Biochemist: This site on ribosomal protein L7ae from an Oscillospiraceae bacterium mixes exposed strand backbone, greasy side chains and positive charges. How does a nanobody satisfy all three?

Target: MTCIRLWRSSSMQVNDREEKALRMLGLAAKAGRATVGVPLICAALQKGIAGKTPLLVLLAADASENTKKRITDRTAYYQVPLYRITANCARLALTVGKRDGAVAAVGVSEPDLARAMITLLK

Starting nanobody: EVQLVESGGGLVQPGGSLRLSCAASGFTISRYMMAWFRQAPGKEREGVSGIYRFSDTTYYADSVKGRFTISSDNAKNTVYLQMNSLRPEDTAVYYCARLSYYVELGIVYVTSPYWGKGTLVTVSS

Here is the predicted structure of the unmutated complex.
């Protein structure tokens, strides 16, 4: 694995960008364009259907090591960008409307929101 | 079959310019993060610049920012690196790559790189 350090921002700037990206995730979820949870994300990546497959994946900071490994390997295999964000599983769950749950990962399949989120999280 | 073919390397004096090309076949570059890496003798391969046309996002190492420009021509399925104000420390083999990656705390970590064969750039008086 080769590490590229092309760009670095302050931790405060990272948090601000993440908050904006999470608001966009909420919009994707309301529009039915969020794929919630690792099993559904992996299945969607495997099928690769245009308009339904995740164009990016967010991974919560406190996901288990097994979950981190699985989603990292699958997104690398299907060549979809992965963002390991600072928000935890509870925050992702709230963002996508699952108040009482915990969500380790969410995929976004709406192209305009995906592009905006990638630009924010770069 | 995926191929990446770099060209445009050569010998140039300090302060000079070169334009590297990376012709891709077997896939469409606009759907992937494409990047340039370099490896100087005795050093580890390091990331120089990256481009992700899906989001129109570009990345540069601090050491080349302001001097190098990455671009692409989707119709030709080709990525370019314009290198200006070259210095002896830019001497390296330059590699084109197709990347999978993740980002954590503003740092891009490469996963599953597909490498080209490289092109030599020598900056010397």
């Amino acid at each position: 694995m080769t590490c590229i350090r092309l760009w670095r921002s302050s931790s405060m700037q990272v948090n601000d960008r993440e908050e904006k990206a999470l608001r966009m995730l909420g919009l994707a979820a309301k529009a039915g364009r969020a794929t919630v949870g690792v099993p559904l994300i992996c299945a969607a990546l495997q099928k690769g259907i245009a308009g339904k497959t995740p164009l990016l994946v967010l991974l919560a900071a406190d996901a288990s090591e097994n979950t981190k490994k699985r989603i990292t390997d699958r997104t690398a295999y299907y060549q979809v960008p992965l963002y390991r964000i600072t928000a935890n599983c509870a925050r992702l769950a709230l963002t996508v409307g699952k108040r009482d749950g915990a969500v380790a990962a969410v995929g976004v399949s709406e192209p305009d929101l995906a592009r905006a989120m990638i630009t924010l999280l770069k | 079959e995926v191929q990446l073919v770099e060209s445009g390397g050569g010998l140039v004096q300090p302060g000079g310019s070169l334009r590297l090309s990376c012709a891709a076949s077997g896939f469409t570059i606009s759907r992937y993060m494409m990047a340039w890496f370099r490896q100087a003798p005795g050093k580890e391969r390091e990331g120089v610049s990256g481009i992700y046309r899906f989001s129109d996002t570009t990345y540069y190492a601090d050491s080349v920012k302001g001097r190098f420009t990455i671009s692409s021509d989707n119709a030709k399925n080709t990525v370019y690196l314009q290198m200006n104000s070259l210095r002896p420390e830019d001497t390296a083999v330059y590699y084109c790559a197709r990347l999978s990656y993740y980002v954590e705390l503003g740092i891009v970590y490469v996963t599953s790189p597909y490498w080209g064969k490289g092109t030599l750039v020598t900056v010397s008086s």

Structural biologist: Every structure and outcome here is computed, not measured. Numbering runs sequentially along each chain, without an antibody scheme. Changed positions are the binder's, and the residues they touch are the target's.

Biochemist: What about Y to F at position 101 and Y to W at 109, in CDR3?

Structural biologist: Y101 contacts P81 and hydrogen-bonds to L82 and Y83; Y109 grazes I4. Predicted affinity holds level, so the start remains the working design. W109 gains C3 and R5 while F101 loses both bonds, possibly an even trade.

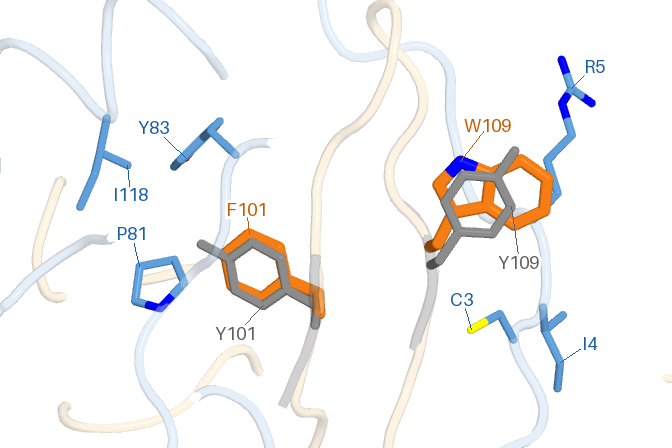
Y to F at 101 and Y to W at 109 near target C3, R5 and P81, with old side chains gray, new ones orange and target residues blue. The close-ups each come from a single predicted structure, whose polar contacts are dashed; the description keeps to bonds found in a majority of the models.

Biochemist: T to V at 57, I to R at 107 and V to A at 110?

Structural biologist: T57 touches K122, I107 touches R5 and R8, and V110 touches T2. This mutant outperforms in silico and becomes the working design. V57 keeps K122, while R107, despite the neighboring positive charges, bonds to L6's backbone and A110 pairs with I4's. Better backbone pairing may explain it.

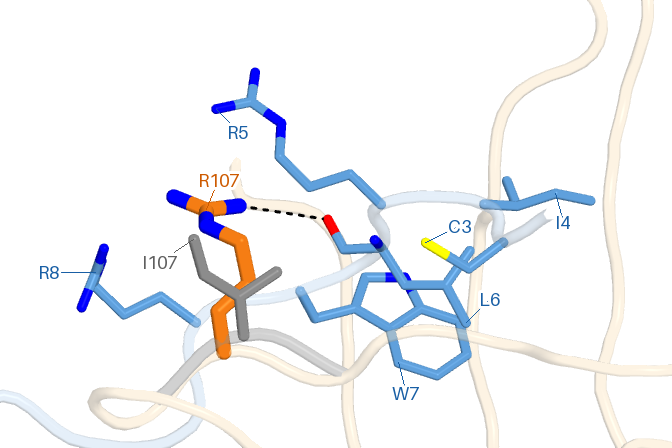
I to R at 107, beside target R5, L6 and R8.

Biochemist: V to F at 57, T to S at 58, L to M at 99 and Y to H at 109?

Structural biologist: V57 meets K122, which T58 grazes; L99 brushes L6 and Q79; Y109 lies against C3 and R5. The modelled interaction gets much weaker. The pose shifts and H109 loses R5, but no single cause stands out.

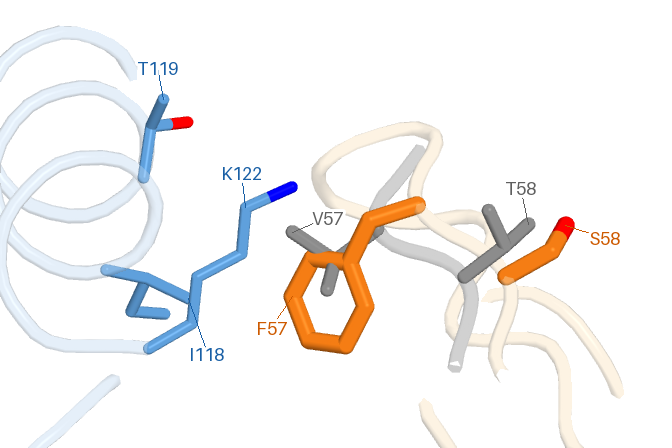
V to F at 57 and T to S at 58, near target K122.

Biochemist: Y to F at 59, S to T at 100 and V to P at 103?

Structural biologist: Y59 touches W7, S9 and K122; S100 bonds to A76 and Q79; V103 pairs with the L82 and R84 backbone. Predicted affinity falls sharply, and no reliable pose emerges. Proline lacks an amide hydrogen, so it probably disrupts that pairing.

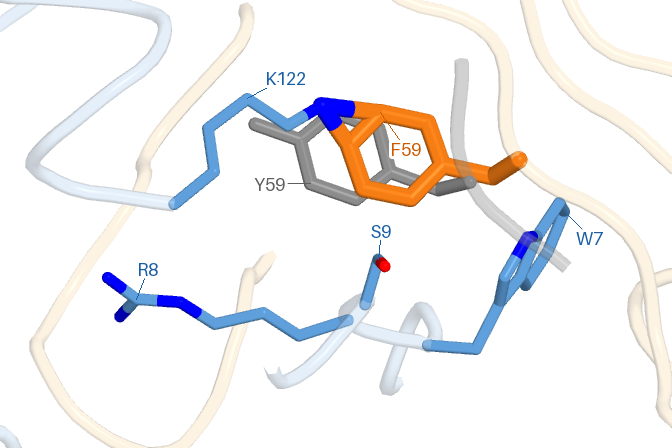
Y to F at 59, near target W7, S9 and K122.

Biochemist: V to Y at 103, L to G at 105 and V to I at 108?

Structural biologist: V103 also rests on Y83, L105's backbone bonds to R8, and V108 pairs with and nestles against L6 and W7. The mutant underperforms badly in silico. Y103 reaches E18 and L121, but G105 loses its bond and I108 keeps only backbone pairing, perhaps outweighing those gains.

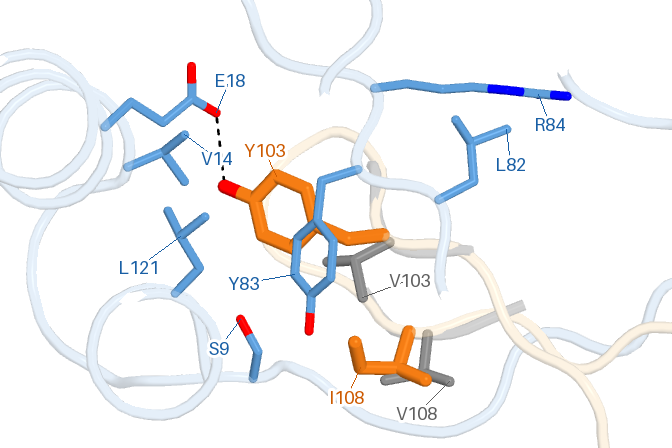
V to Y at 103 and V to I at 108, with target S9, E18 and Y83.

Biochemist: S to A at 100 and R to I at 107?

Structural biologist: S100 bonds to A76 and Q79; R107 bonds to L6 between R5 and R8. Predicted binding barely moves, and the working design stands. A100 still touches A76 and I107 touches R5, so the lost bonds look dispensable, or offset by reduced repulsion.

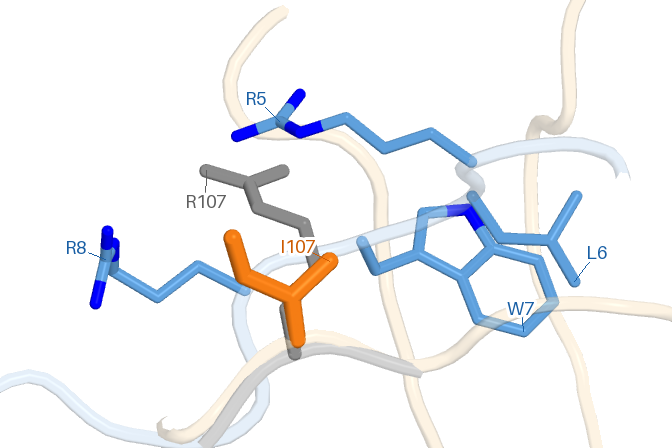
R to I at 107, beside target R5 and R8.

Biochemist: Y to G at 32, in CDR1, and G to P at 106?

Structural biologist: Y32 leans on Q79, and G106's backbone bonds to S9. The pair is predicted to diminish binding. P106 retains S9 and adds S11, while G32 hardly reaches Q79. Lost packing or a stiffened loop could be responsible.

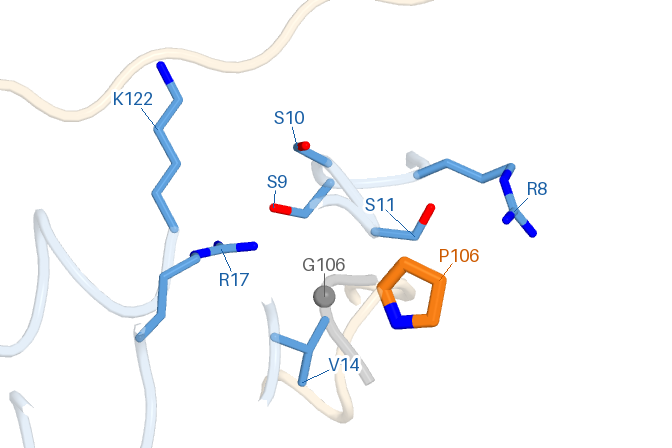
G to P at 106, near target S9 and S11.

Biochemist: Y to V at 52, in CDR2, with S to N at 100 and E to Q at 104?

Structural biologist: Y52 spans P81 and I118, S100 bonds to A76 and Q79, and E104 touches R84. Predicted affinity falls steeply. Q104 bonds to R84, but N100 forms neither of serine's bonds and V52 only grazes I118, probably leaving a hydrophobic patch uncovered.

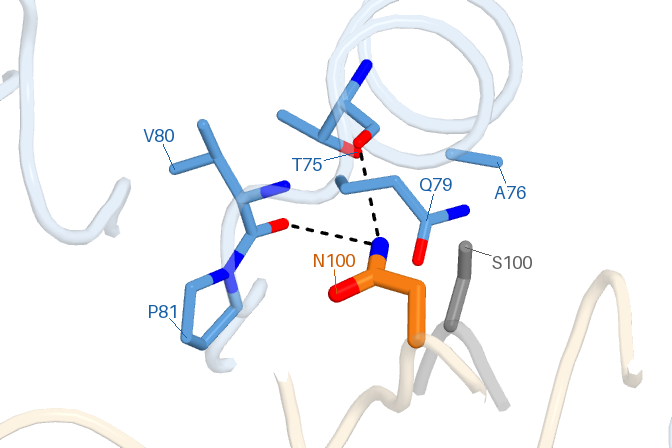
S to N at 100, beside target A76 and Q79.

Biochemist: L to M at 105 and Y to V at 109?

Structural biologist: L105 bonds to R8; Y109 covers C3 and R5. The modelled interaction is about as strong, so neither is kept. M105 preserves the bond and adds T86, while V109 retains C3, suggesting that 109 needs no ring.

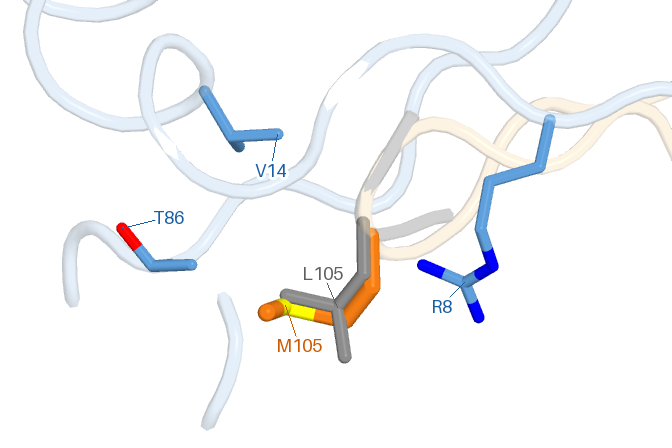
L to M at 105, near target R8 and T86.

Biochemist: R to N at 31, M to L at 33, S to A at 55 and S to A at 100?

Structural biologist: R31 grazes Q79, M33 has no stable partner, S55 touches I118, and S100 bonds to A76 and Q79. Together they are predicted to boost binding, giving a new working design. N31 is free, L33 brushes W7, A55's backbone bonds to T119, and A100 contacts A76 and Q79. Alanine may suit these spots by burying no hydroxyl, though credit cannot be divided.

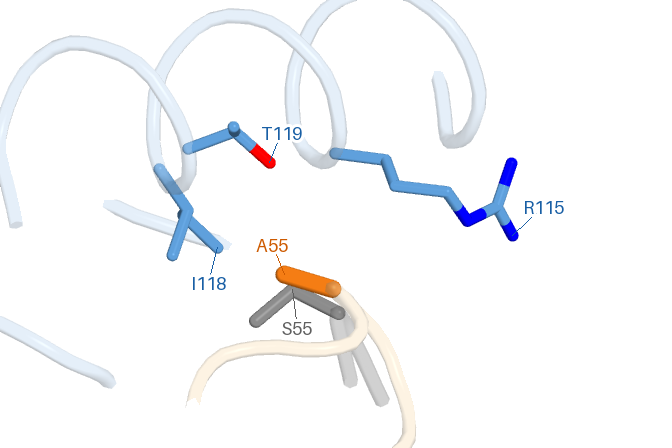
S to A at 55, near target I118 and T119.

Biochemist: L to G at 105 and A to V at 110?

Structural biologist: Their backbones bond to R8 and I4, respectively. The modelled interaction weakens greatly. Both bonds vanish and V110 meets W7 instead, suggesting that the loop slips along the target strand.

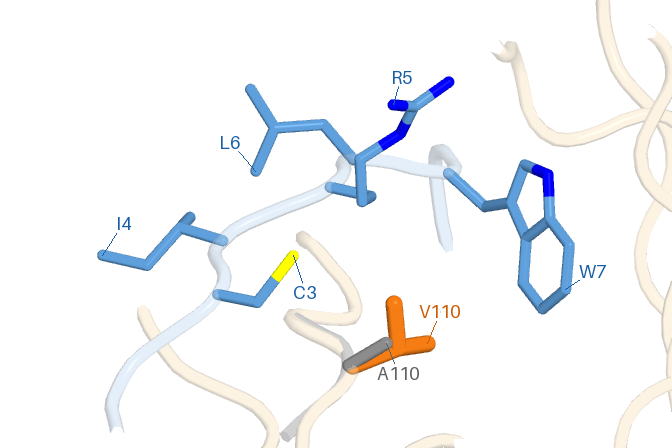
A to V at 110, near target I4, L6 and W7.

Biochemist: L to P at 33 and L to F at 105?

Structural biologist: L33 brushes W7, and L105 bonds to R8. This mutant underperforms heavily in silico. P33 loses contact, and F105 trades R8 for A61, R84 and T86. The ring may displace the loop, or proline may distort CDR1.

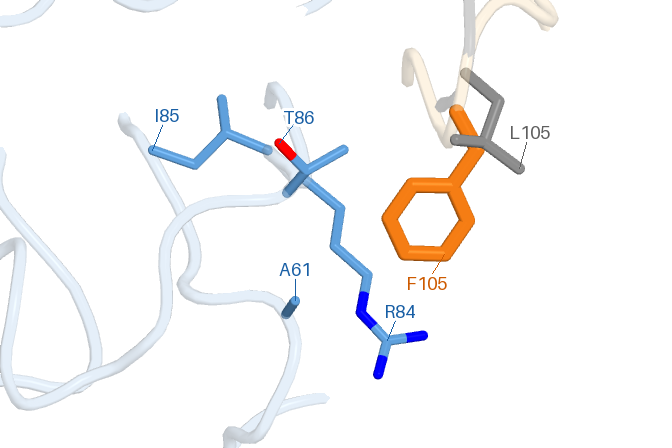
L to F at 105, among target A61, R84 and T86.

Biochemist: Y to D at 52, L to G at 105 and P to A at 113?

Structural biologist: Y52 covers P81 and I118, L105 bonds to R8, and P113 skims I4. Predicted affinity falls a long way. G105 keeps its bond, A113 loses contact, and D52 scarcely reaches I118. A carboxylate likely suits that greasy patch poorly.

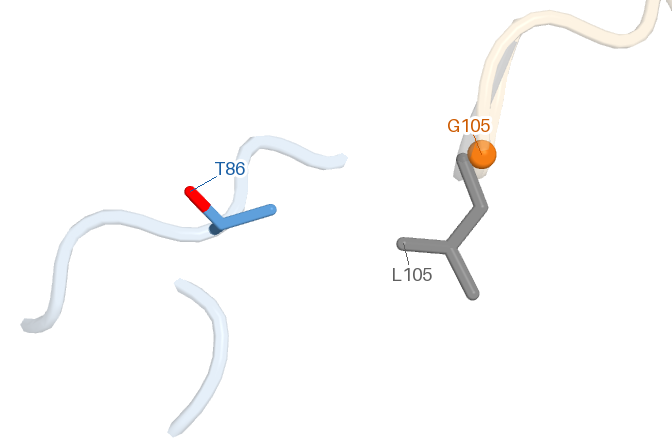
L to G at 105, with target T86.

Biochemist: Y to I at 52, F to V at 54, V to T at 57 and R to F at 107?

Structural biologist: Y52 covers P81 and I118; F54 contacts P111, A114, R115 and I118; V57 meets K122; R107 touches R5, L6 and R8. The set is predicted to diminish binding severely. T57 and F107 keep their side-chain contacts, but I52 disengages and V54 retains only R115, implicating the lost rings.

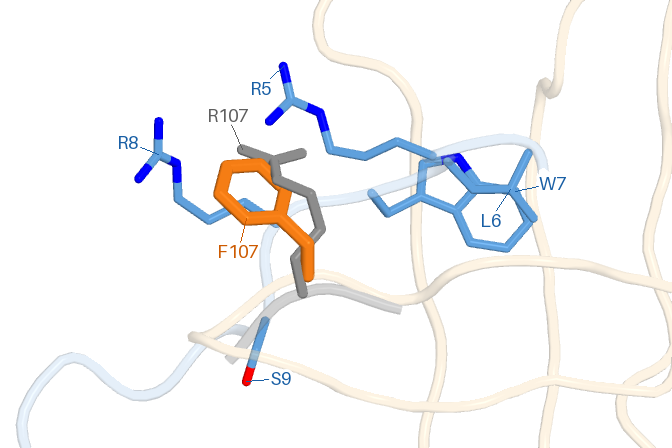
R to F at 107, beside target R5 and R8.

Biochemist: T to S at 58 and L to K at 99?

Structural biologist: T58 has no lasting contact, and L99 brushes L6 and Q79. Predicted affinity plunges, with no trustworthy pose. Such light contacts don't explain it; both mutants changing these positions fare poorly, perhaps through effects on the nanobody's own fold.

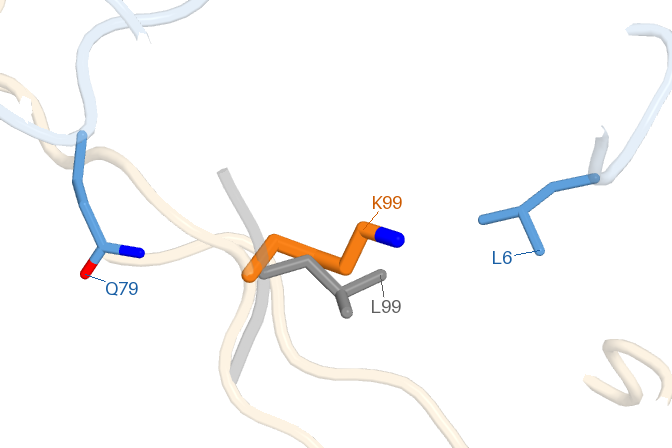
L to K at 99, overlaid on the earlier pose near target L6 and Q79.

Biochemist: G to W at 50 and R to W at 107?

Structural biologist: G50 grazes W7; R107 touches R5, L6 and R8. The modelled interaction gets far weaker. W50 reaches L6, and W107 contacts R5, L6 and W7, but binder A35 and V108 lose their packing against W7, suggesting crowding.

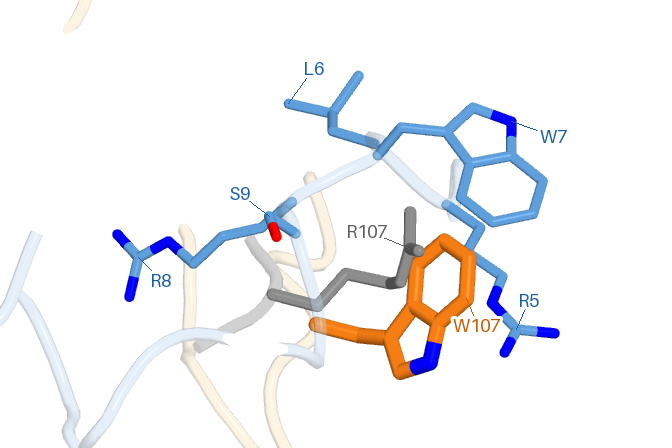
R to W at 107, near target R5, L6 and W7.

Biochemist: Y to T at 32 and P to A at 113?

Structural biologist: Y32 leans on Q79, and P113 skims I4. The mutant outperforms in silico and becomes the working design. T32 keeps Q79, A113 touches nothing steadily, and a few contacts elsewhere disappear, so the interface offers no clear explanation.

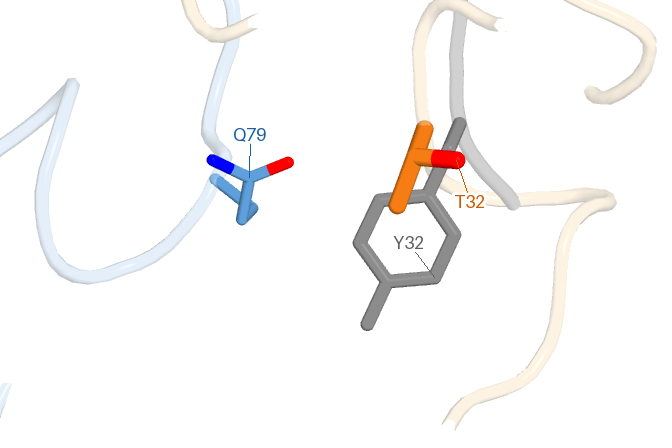
Y to T at 32, beside target Q79.

Biochemist: Which design is best overall, and what does this target want?

Structural biologist: That one, which far outperforms the start in silico and has a confidently predicted interface: EVQLVESGGGLVQPGGSLRLSCAASGFTISNTLMAWFRQAPGKEREGVSGIYRFADVTYYADSVKGRFTISSDNAKNTVYLQMNSLRPEDTAVYYCARLAYYVELGRVYATSAYWGKGTLVTVSS

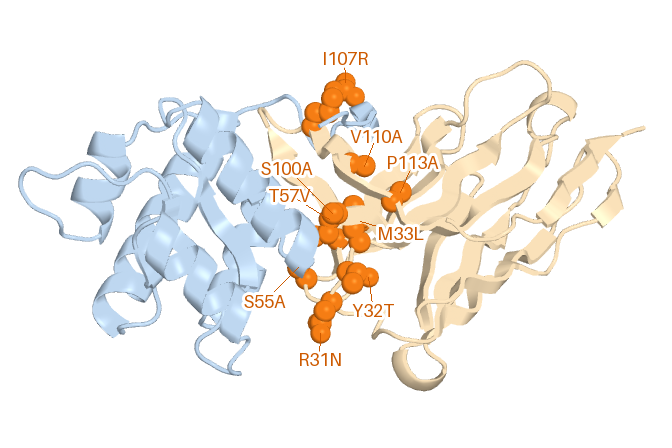
The final complex, target pale blue and binder pale orange, with side chains that differ from the start as orange spheres.

The predictions favor backbone pairing from CDR3: binder V103 with target L82 and R84, and binder G106, V108 and A110 with target S9, W7, L6 and I4. They favor valine at 103 and 108, alanine at 110, and leucine or methionine at 105. In CDR2, they favor aromatic rings at 52 and 54 over the target's P81, A114 and I118. Small side chains suit 55 and 100, while 107 and 109 allow some variety.

Although the changes come in groups, the predictions argue against shrinking 52 or 54, glycine at 105, proline at 33, 103 or 106, tryptophan at 50, and disturbing 58 and 99 together.